The target was a RelE/ParE family toxin from a type II toxin-antitoxin system of Oxalobacteraceae, possibly a single domain of the protein. The binder was a 124-residue nanobody (VHH).

Target sequence: MARQIIWSDSATEDIEAIADRIAQDSQSNASRVVKKILAVADDLDRFPHLGAVVPEANDANLRQRIVFHYRLIYRIELDTINILAVIHARRRLRNR

Starting design: QVQLQESGGGLVQPGGSLRLSCAASGFSLIVYDMSWVRQAPGEGREWVSGIKFIEGRTDYADSVKGRFTIARDNVKNTLYLLMDSLKSDDTAVYYCAKMNLVAYTFSVESVSSWGQGTQVTVSS

Computed backbone of the complex, before any changes:
Amino acid sequence: MARQIIWSDSATEDIEAIADRIAQDSQSNASRVVKKILAVADDLDRFPHLGAVVPEANDANLRQRIVFHYRLIYRIELDTINILAVIHARRRLRNR
Amino acid sequence: QVQLQESGGGLVQPGGSLRLSCAASGFSLIVYDMSWVRQAPGEGREWVSGIKFIEGRTDYADSVKGRFTIARDNVKNTLYLLMDSLKSDDTAVYYCAKMNLVAYTFSVESVSSWGQGTQVTVSS
């Protein structure tokens, strides 16, 4: 039974800001980065526990995948996978 | 600062052709899914056609399939809708739509930014 993947408004804003920022320098690189982030997100329902537990959080269901220099942060719920943030790998989640 | 500016609408006879243009500024259209959406008088907005940034895959509503063609010019940052074999039922305001990056399907509910629209009138 596959979980539904849901992007929060905040995470949607995160990936769009990343895409727009990269596209200022290189449209092809922006497309490549966005494509990879979306592909990793689409694969989360198959193996939701492949992502590491977010080290700054006390929640075993709060997971992350590293994509290029970004942390794709998501929470595993009963029927959903909620994508919560896409932040630079050097940023902490609370800085949102 | 995202702006979508449509042009190319007008009055045309049934069976005629038009090319709509949508000039995008404030973002690069190649990194977003883009759509054309229309609104006939007294009706809701109806999705017409879309182009996915990944692979450039295009899709069309059944009502326009075979008659309309969506295209883009990445150098000019411009989206097009080539409309052939126009019918009176095609009369509407046509909007250019920037889809949010995470939409997996084309739907009006997934639009993040709208243009102002351009009127297309097909009248005998």
């Amino acid at each position: 039974m596959a979980r539904q993947i849901i992007w929060s408004d905040s995470a949607t804003e995160d990936i769009e800001a990343i895409a727009d920022r990269i596209a200022q320098d290189s449209q092809s690189n922006a497309s490549r980065v966005v494509k990879k982030i979306l592909a990793v997100a689409d694969d989360l329902d198959r193996f939701p526990h492949l992502g590491a537990v977010v080290p700054e959080a006390n929640d075993a269901n709060l997971r992350q995948r590293i994509v290029f220099h970004y942390r794709l942060i998501y929470r595993i719920e009963l029927d959903t996978i909620n994508i919560l943030a896409v932040i630079h790998a050097r940023r902490r989640l609370r800085n949102r | 600062q995202v702006q979508l500016q449509e042009s190319g609408g007008g009055l045309v006879q049934p069976g005629g052709s038009l090319r709509l243009s949508c000039a995008a500024s404030g973002f690069s259209l190649i990194v977003y899914d883009m759509s054309w959406v229309r609104q006939a008088p007294g009706e809701g907005r109806e999705w017409v056609s879309g182009i996915k940034f990944i692979e450039g895959r295009t899709d069309y509503a059944d009502s326009v399939k075979g008659r309309f063609t969506i295209a883009r010019d990445n150098v000019k940052n411009t989206l097009y809708l080539l409309m052939d074999s126009l019918k009176s039922d095609d009369t509407a305001v046509y909007y250019c739509a920037k889809m949010n990056l995470v939409a997996y399907t084309f739907s009006v509910e997934s639009v993040s930014s709208w243009g102002q629209g351009t009127q297309v009138t097909v009248s005998s």

The site was mostly helical, spanning target residues T12 to D42, with W7 contributed by a strand. Numbering is sequential along each chain and follows no antibody scheme. All structures and outcomes here were computed, and none was measured.

At the start, the binder's CDR1 placed S28 and I30 against target Q27, V31 against target A30 and S31, and Y32 against target E16 and D20. In CDR2, F53 met target V34 and L38, and I54 met target K35. In CDR3, K98 formed a salt bridge with target E16, L101 and V102 lay against the surface around target I15 and W7, and Y104 hydrogen-bonded to target D42. This was the first lead.

Carrying L101I, the binder formed a predicted interaction about as strong as that of the starting design. Isoleucine kept leucine's contacts with target I15, E16 and V34 but lost the backbone hydrogen bond to E16. An aliphatic side chain of the same size appeared sufficient without that bond. The lead kept L101.

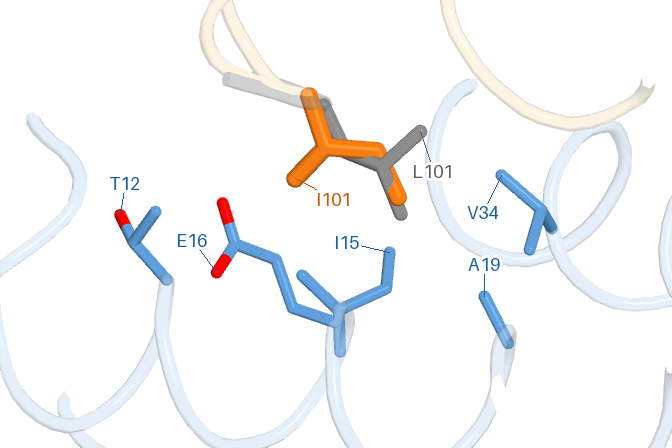
L101I beside target T12, I15, E16, A19 and V34, with the old side chain gray, the new one orange and target residues blue. These views use one predicted model apiece and draw its polar contacts as dashes; the discussion ignores those that don't recur across predictions.

When I30G was introduced, the model gave tighter binding, and this design became the current lead. I30 had rested on target Q27, which glycine only grazed, while neighboring binder V31 gained contact with target A23. Removing the side chain may have let CDR1 settle more comfortably against the target.

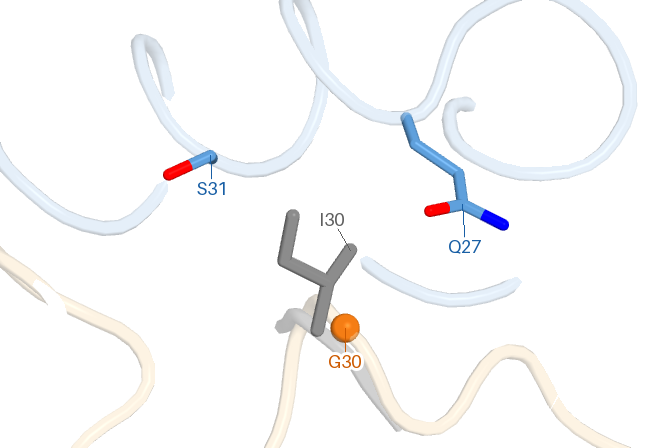
I30G with target Q27 and S31.

For this binder, Y32E greatly hindered predicted binding and was dropped. The tyrosine had lain against target E16 and D20 and hydrogen-bonded to D20. The variant could not be placed reliably, but repulsion between glutamate and those acidic residues was a plausible cause.

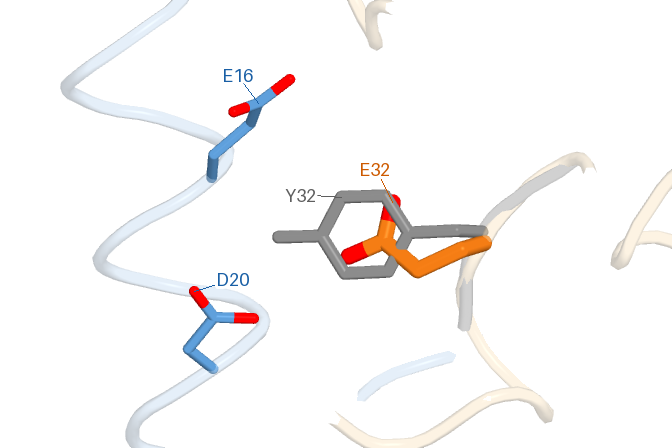
Y32E laid onto the earlier design's pose, with target E16 and D20.

R57K, when placed in the current lead, seemed inconsequential for predicted binding. Neither arginine nor lysine at this CDR2 position held a consistent contact with the target, so the replacement had little to alter. It was not retained.

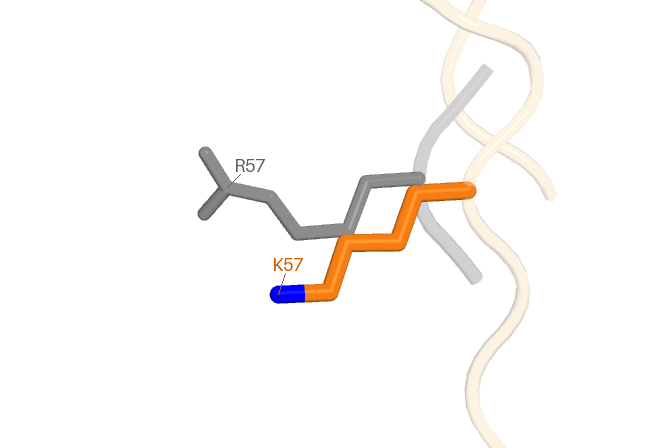
R57K, with no target residue near enough to draw.

With Y32R+E55Q, the modelled interaction roughly matched that of the current lead, which stayed in place. R32 kept contact with target E16, hydrogen-bonded to its backbone, and replaced tyrosine's hydrogen bond to D20 with a salt bridge. In CDR2, position 55 only brushed target K35 as either residue. Binder S28 traded its hydrogen bond to target Q27 for a backbone one to D20, G30 gained a backbone hydrogen bond to target Q27, and V31 reached target A19. Arginine looked like another way to complement the acidic patch, although it was not tested alone.

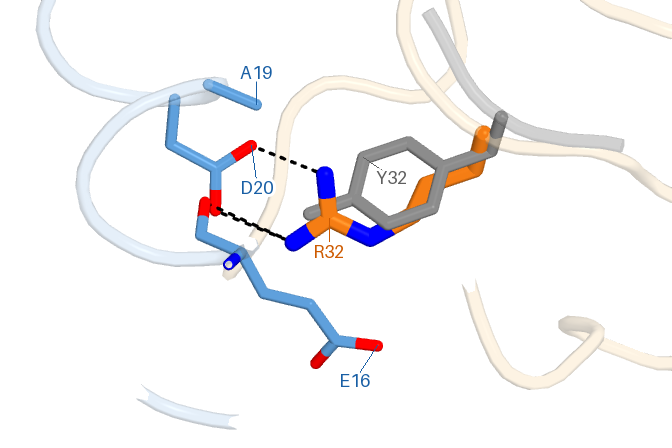
Y32R with target E16, A19 and D20.

Introducing F27Y+N100G led to looser predicted binding, and neither replacement was kept. Before and after, position 27 in CDR1 had only marginal contact with target D20, as did position 100 in CDR3 with target E16. Binder V31 shifted from target A23 to A30 and S31, Y32 gained a hydrogen bond to the target E16 backbone, and F53 lost target S31. The effect may have been indirect, through loop shape, and could not be assigned to either replacement.

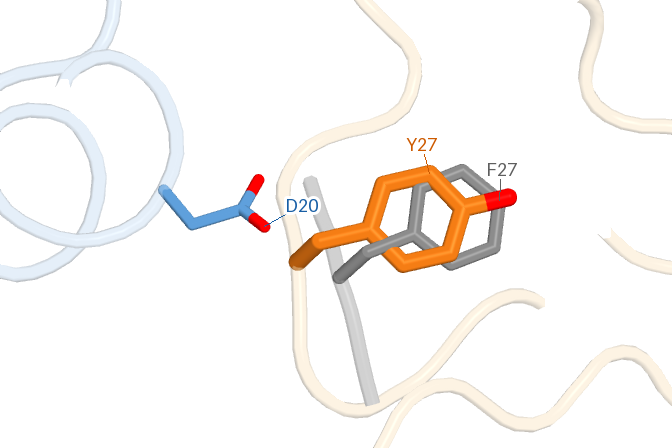
F27Y with target D20.

F53D was about binding-neutral in the prediction and was not carried forward. In the current lead, the phenyl ring lay on target S31 and V34, whereas aspartate merely skimmed target K35. Binder I54 moved from target K35 to S31, perhaps compensating, while S28 lost its hydrogen bond to target Q27 and V31 lost target A23. The ring appeared dispensable despite its contacts.

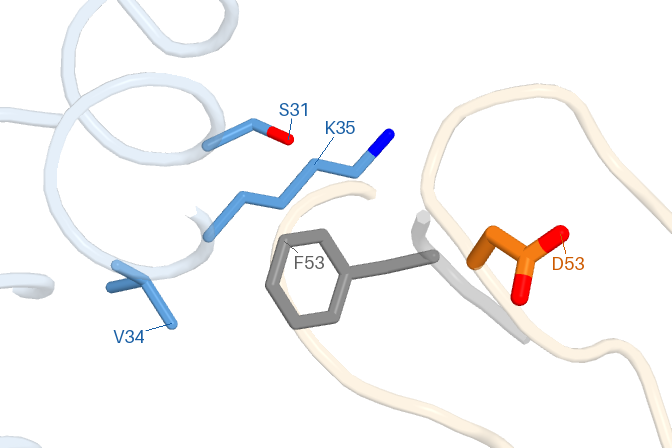
F53D with target S31, V34 and K35.

Placed in the current lead, V102G appeared strongly unfavorable to computed binding and was rejected. Valine had sat against target W7 and T12, and the glycine design had no dependable bound structure. Losing nonpolar cover for the tryptophan, perhaps along with a more flexible CDR3, could account for the drop.

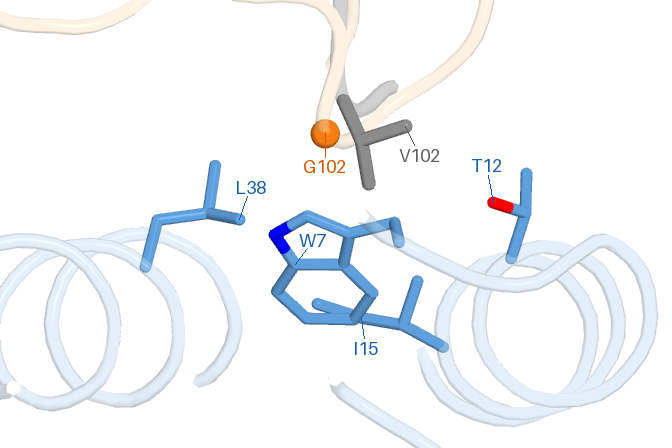
V102G with target W7, T12, I15 and L38.

Carrying L101E, the binder formed a far weaker predicted interaction than the current lead did, so leucine stayed. L101 had nestled among target I15, E16 and V34, but the model could not settle on a placement for the variant. A carboxylate was probably costly to bury beside hydrophobic residues and another acid.

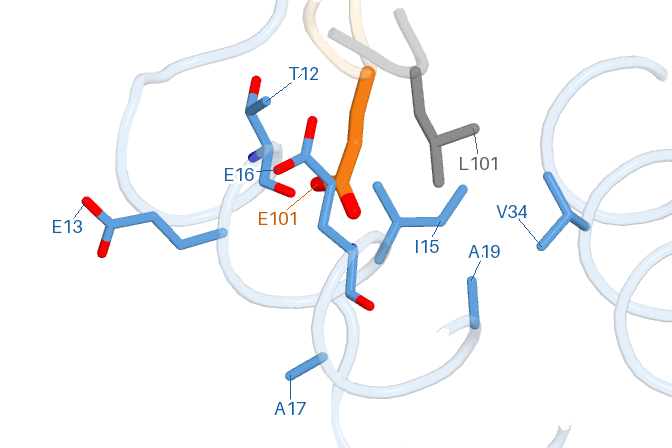
L101E laid onto the earlier design's pose, with target residues including I15, E16, A19 and V34.

Once K98V was introduced, predicted binding became much looser, and the design was set aside. K98 had paired with target E16 at the start but hardly reached it in the current lead, and the variant's position on the target was uncertain. So faint a contact did not explain the loss. Lysine may have supplied favorable charge or supported the shape of CDR3.

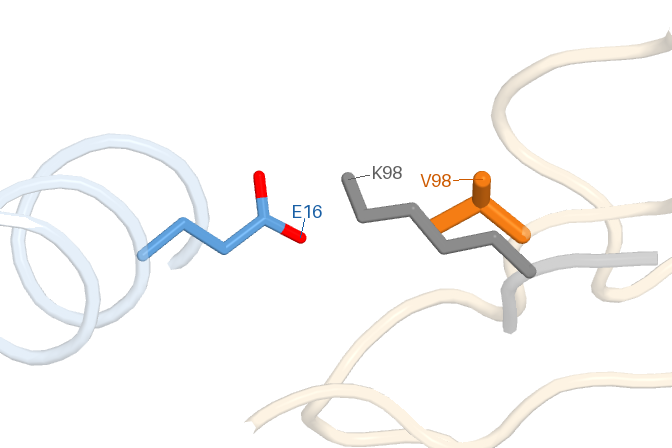
K98V with target E16.

For this binder, F53Y was essentially neutral for modelled binding. Tyrosine rested on target S31 and V34 as phenylalanine had, with no new bond from its hydroxyl. Binder S28 lost its hydrogen bond to target Q27 and V31 lost target A23, at no evident net cost. The lead kept F53.

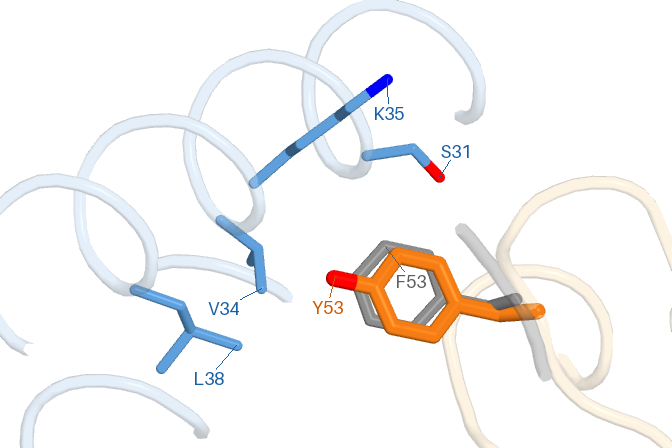
F53Y with target S31, V34, K35 and L38.

Y104K seemed favorable to predicted binding and joined I30G in the current lead. Y104 had met target D42 at the start but held no stable contact in the I30G design. Lysine formed a salt bridge with D42, suggesting that a flexible, positive side chain suited this aspartate better.

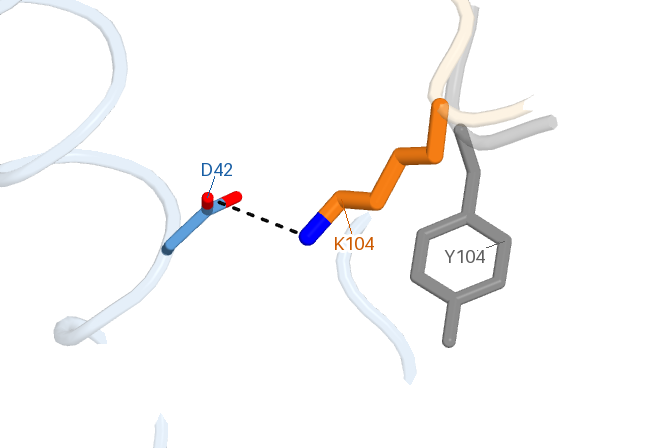
Y104K with target D42.

With L101K, the computed interaction was far weaker than that of the current lead, which was unchanged. Lysine still touched target I15, E16 and V34 but lacked the backbone hydrogen bond to E16. Since L101I had lost that bond harmlessly, the likelier cost was burying a charge in a largely nonpolar spot, even with E16 nearby.

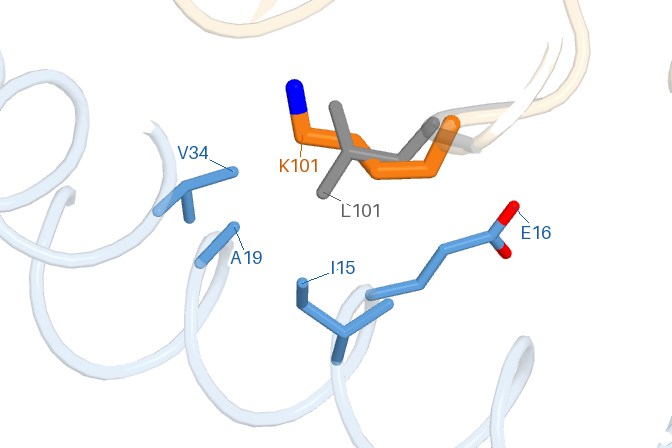
L101K with target I15, E16, A19 and V34.

Introducing L101F+V102I gave much looser predicted binding, and the pair was discarded. F101 kept target I15, E16 and V34, added A19 and lost the backbone hydrogen bond. I102 held target W7 but lost T12. The larger side chains may have fitted poorly despite being hydrophobic, though neither could be blamed individually.

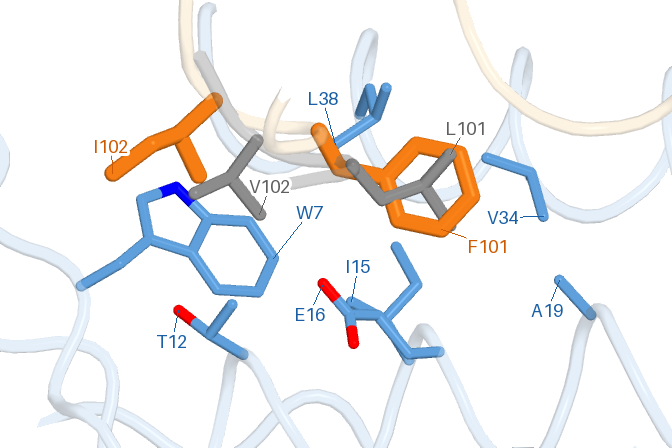
L101F+V102I with target residues including W7, T12, I15, A19 and V34.

V102G+K104R severely hindered modelled binding and was not adopted. Arginine preserved the salt bridge to target D42, whereas glycine gave up valine's hold on target W7 and T12 and only grazed W7 and L38. The earlier result for V102G alone pointed to the missing valine, leaving the effect of arginine unresolved.

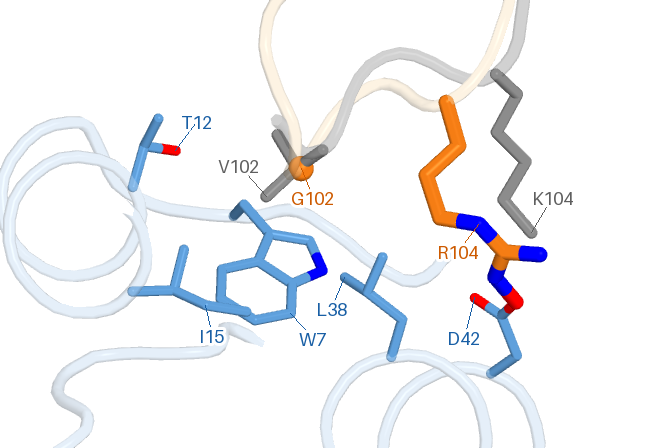
V102G+K104R with target W7, T12, I15, L38 and D42.

I54D+L101I appeared favorable to predicted binding, and this design became the current lead. D54 kept isoleucine's contact with target K35 and added a salt bridge, and binder F53 also reached K35. I101 retained target I15, E16 and V34 without the backbone hydrogen bond. Binder K98 lost the salt bridge to target E16 that it had in the preceding lead. As L101I alone had been neutral in the starting design, the new charge pair was the likelier source of the gain.

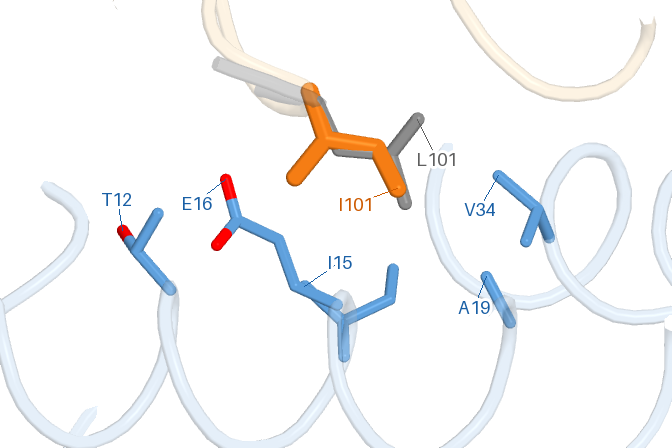
L101I with target T12, I15, E16, A19 and V34.

Carrying Y32F, the binder formed a weaker predicted interaction than the current lead did, so tyrosine stayed. The ring still lay against target E16 and D20, but the hydrogen bond to D20 went with the hydroxyl. Binder K98 regained its salt bridge to target E16, apparently without making up the difference. Together with the glutamate and arginine designs, this suggested that D20 favored a hydrogen-bond donor here.

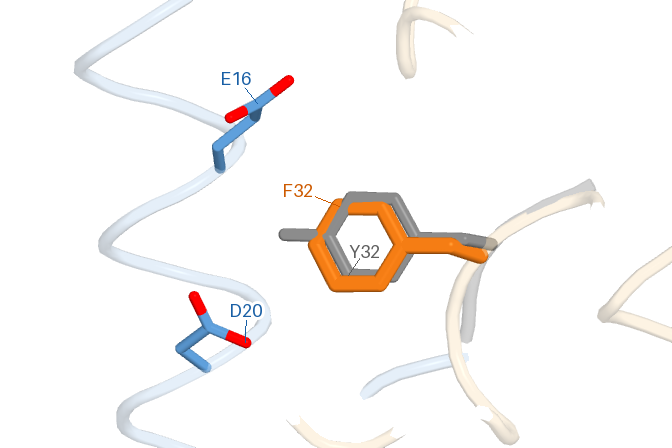
Y32F with target E16 and D20.

The best design overall was I30G+I54D+L101I+Y104K. Its predicted binding ranked far above that of the start, and its interface was modelled with confidence.

Final design: QVQLQESGGGLVQPGGSLRLSCAASGFSLGVYDMSWVRQAPGEGREWVSGIKFDEGRTDYADSVKGRFTIARDNVKNTLYLLMDSLKSDDTAVYYCAKMNIVAKTFSVESVSSWGQGTQVTVSS

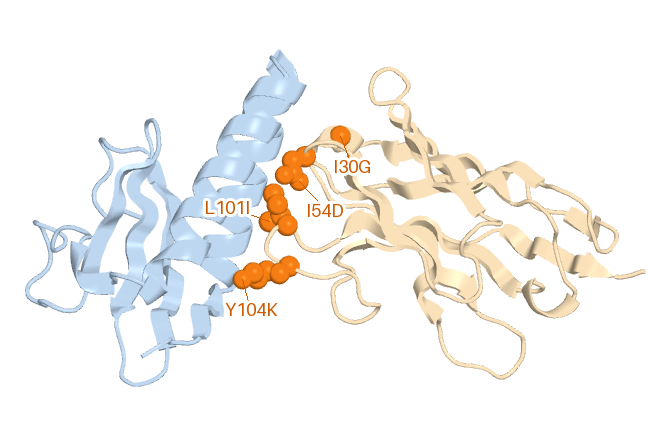
The whole final complex, with the target pale blue, the binder pale orange and side chains that differ from the start as orange spheres.

Against this target, the predictions favored a compact aliphatic core in CDR3: leucine or isoleucine at 101 against target I15, E16 and V34, and valine at 102 against target W7 and T12. Around it, they favored partners for the target's charges. These were a donor at 32 for D20 (tyrosine, or possibly arginine), lysine at 104 for D42, and probably aspartate at 54 for K35, which binder E55 also bridged in the final model. Glycine was preferred to isoleucine at binder position 30, while 53 and 57 tolerated the replacements tried.

The predictions argued against either charge at binder position 101, glycine at 102, enlarging 101 and 102 together, glutamate or phenylalanine at 32, and the F27Y+N100G pair. They also favored keeping lysine over valine at 98, even though its salt bridge came and went.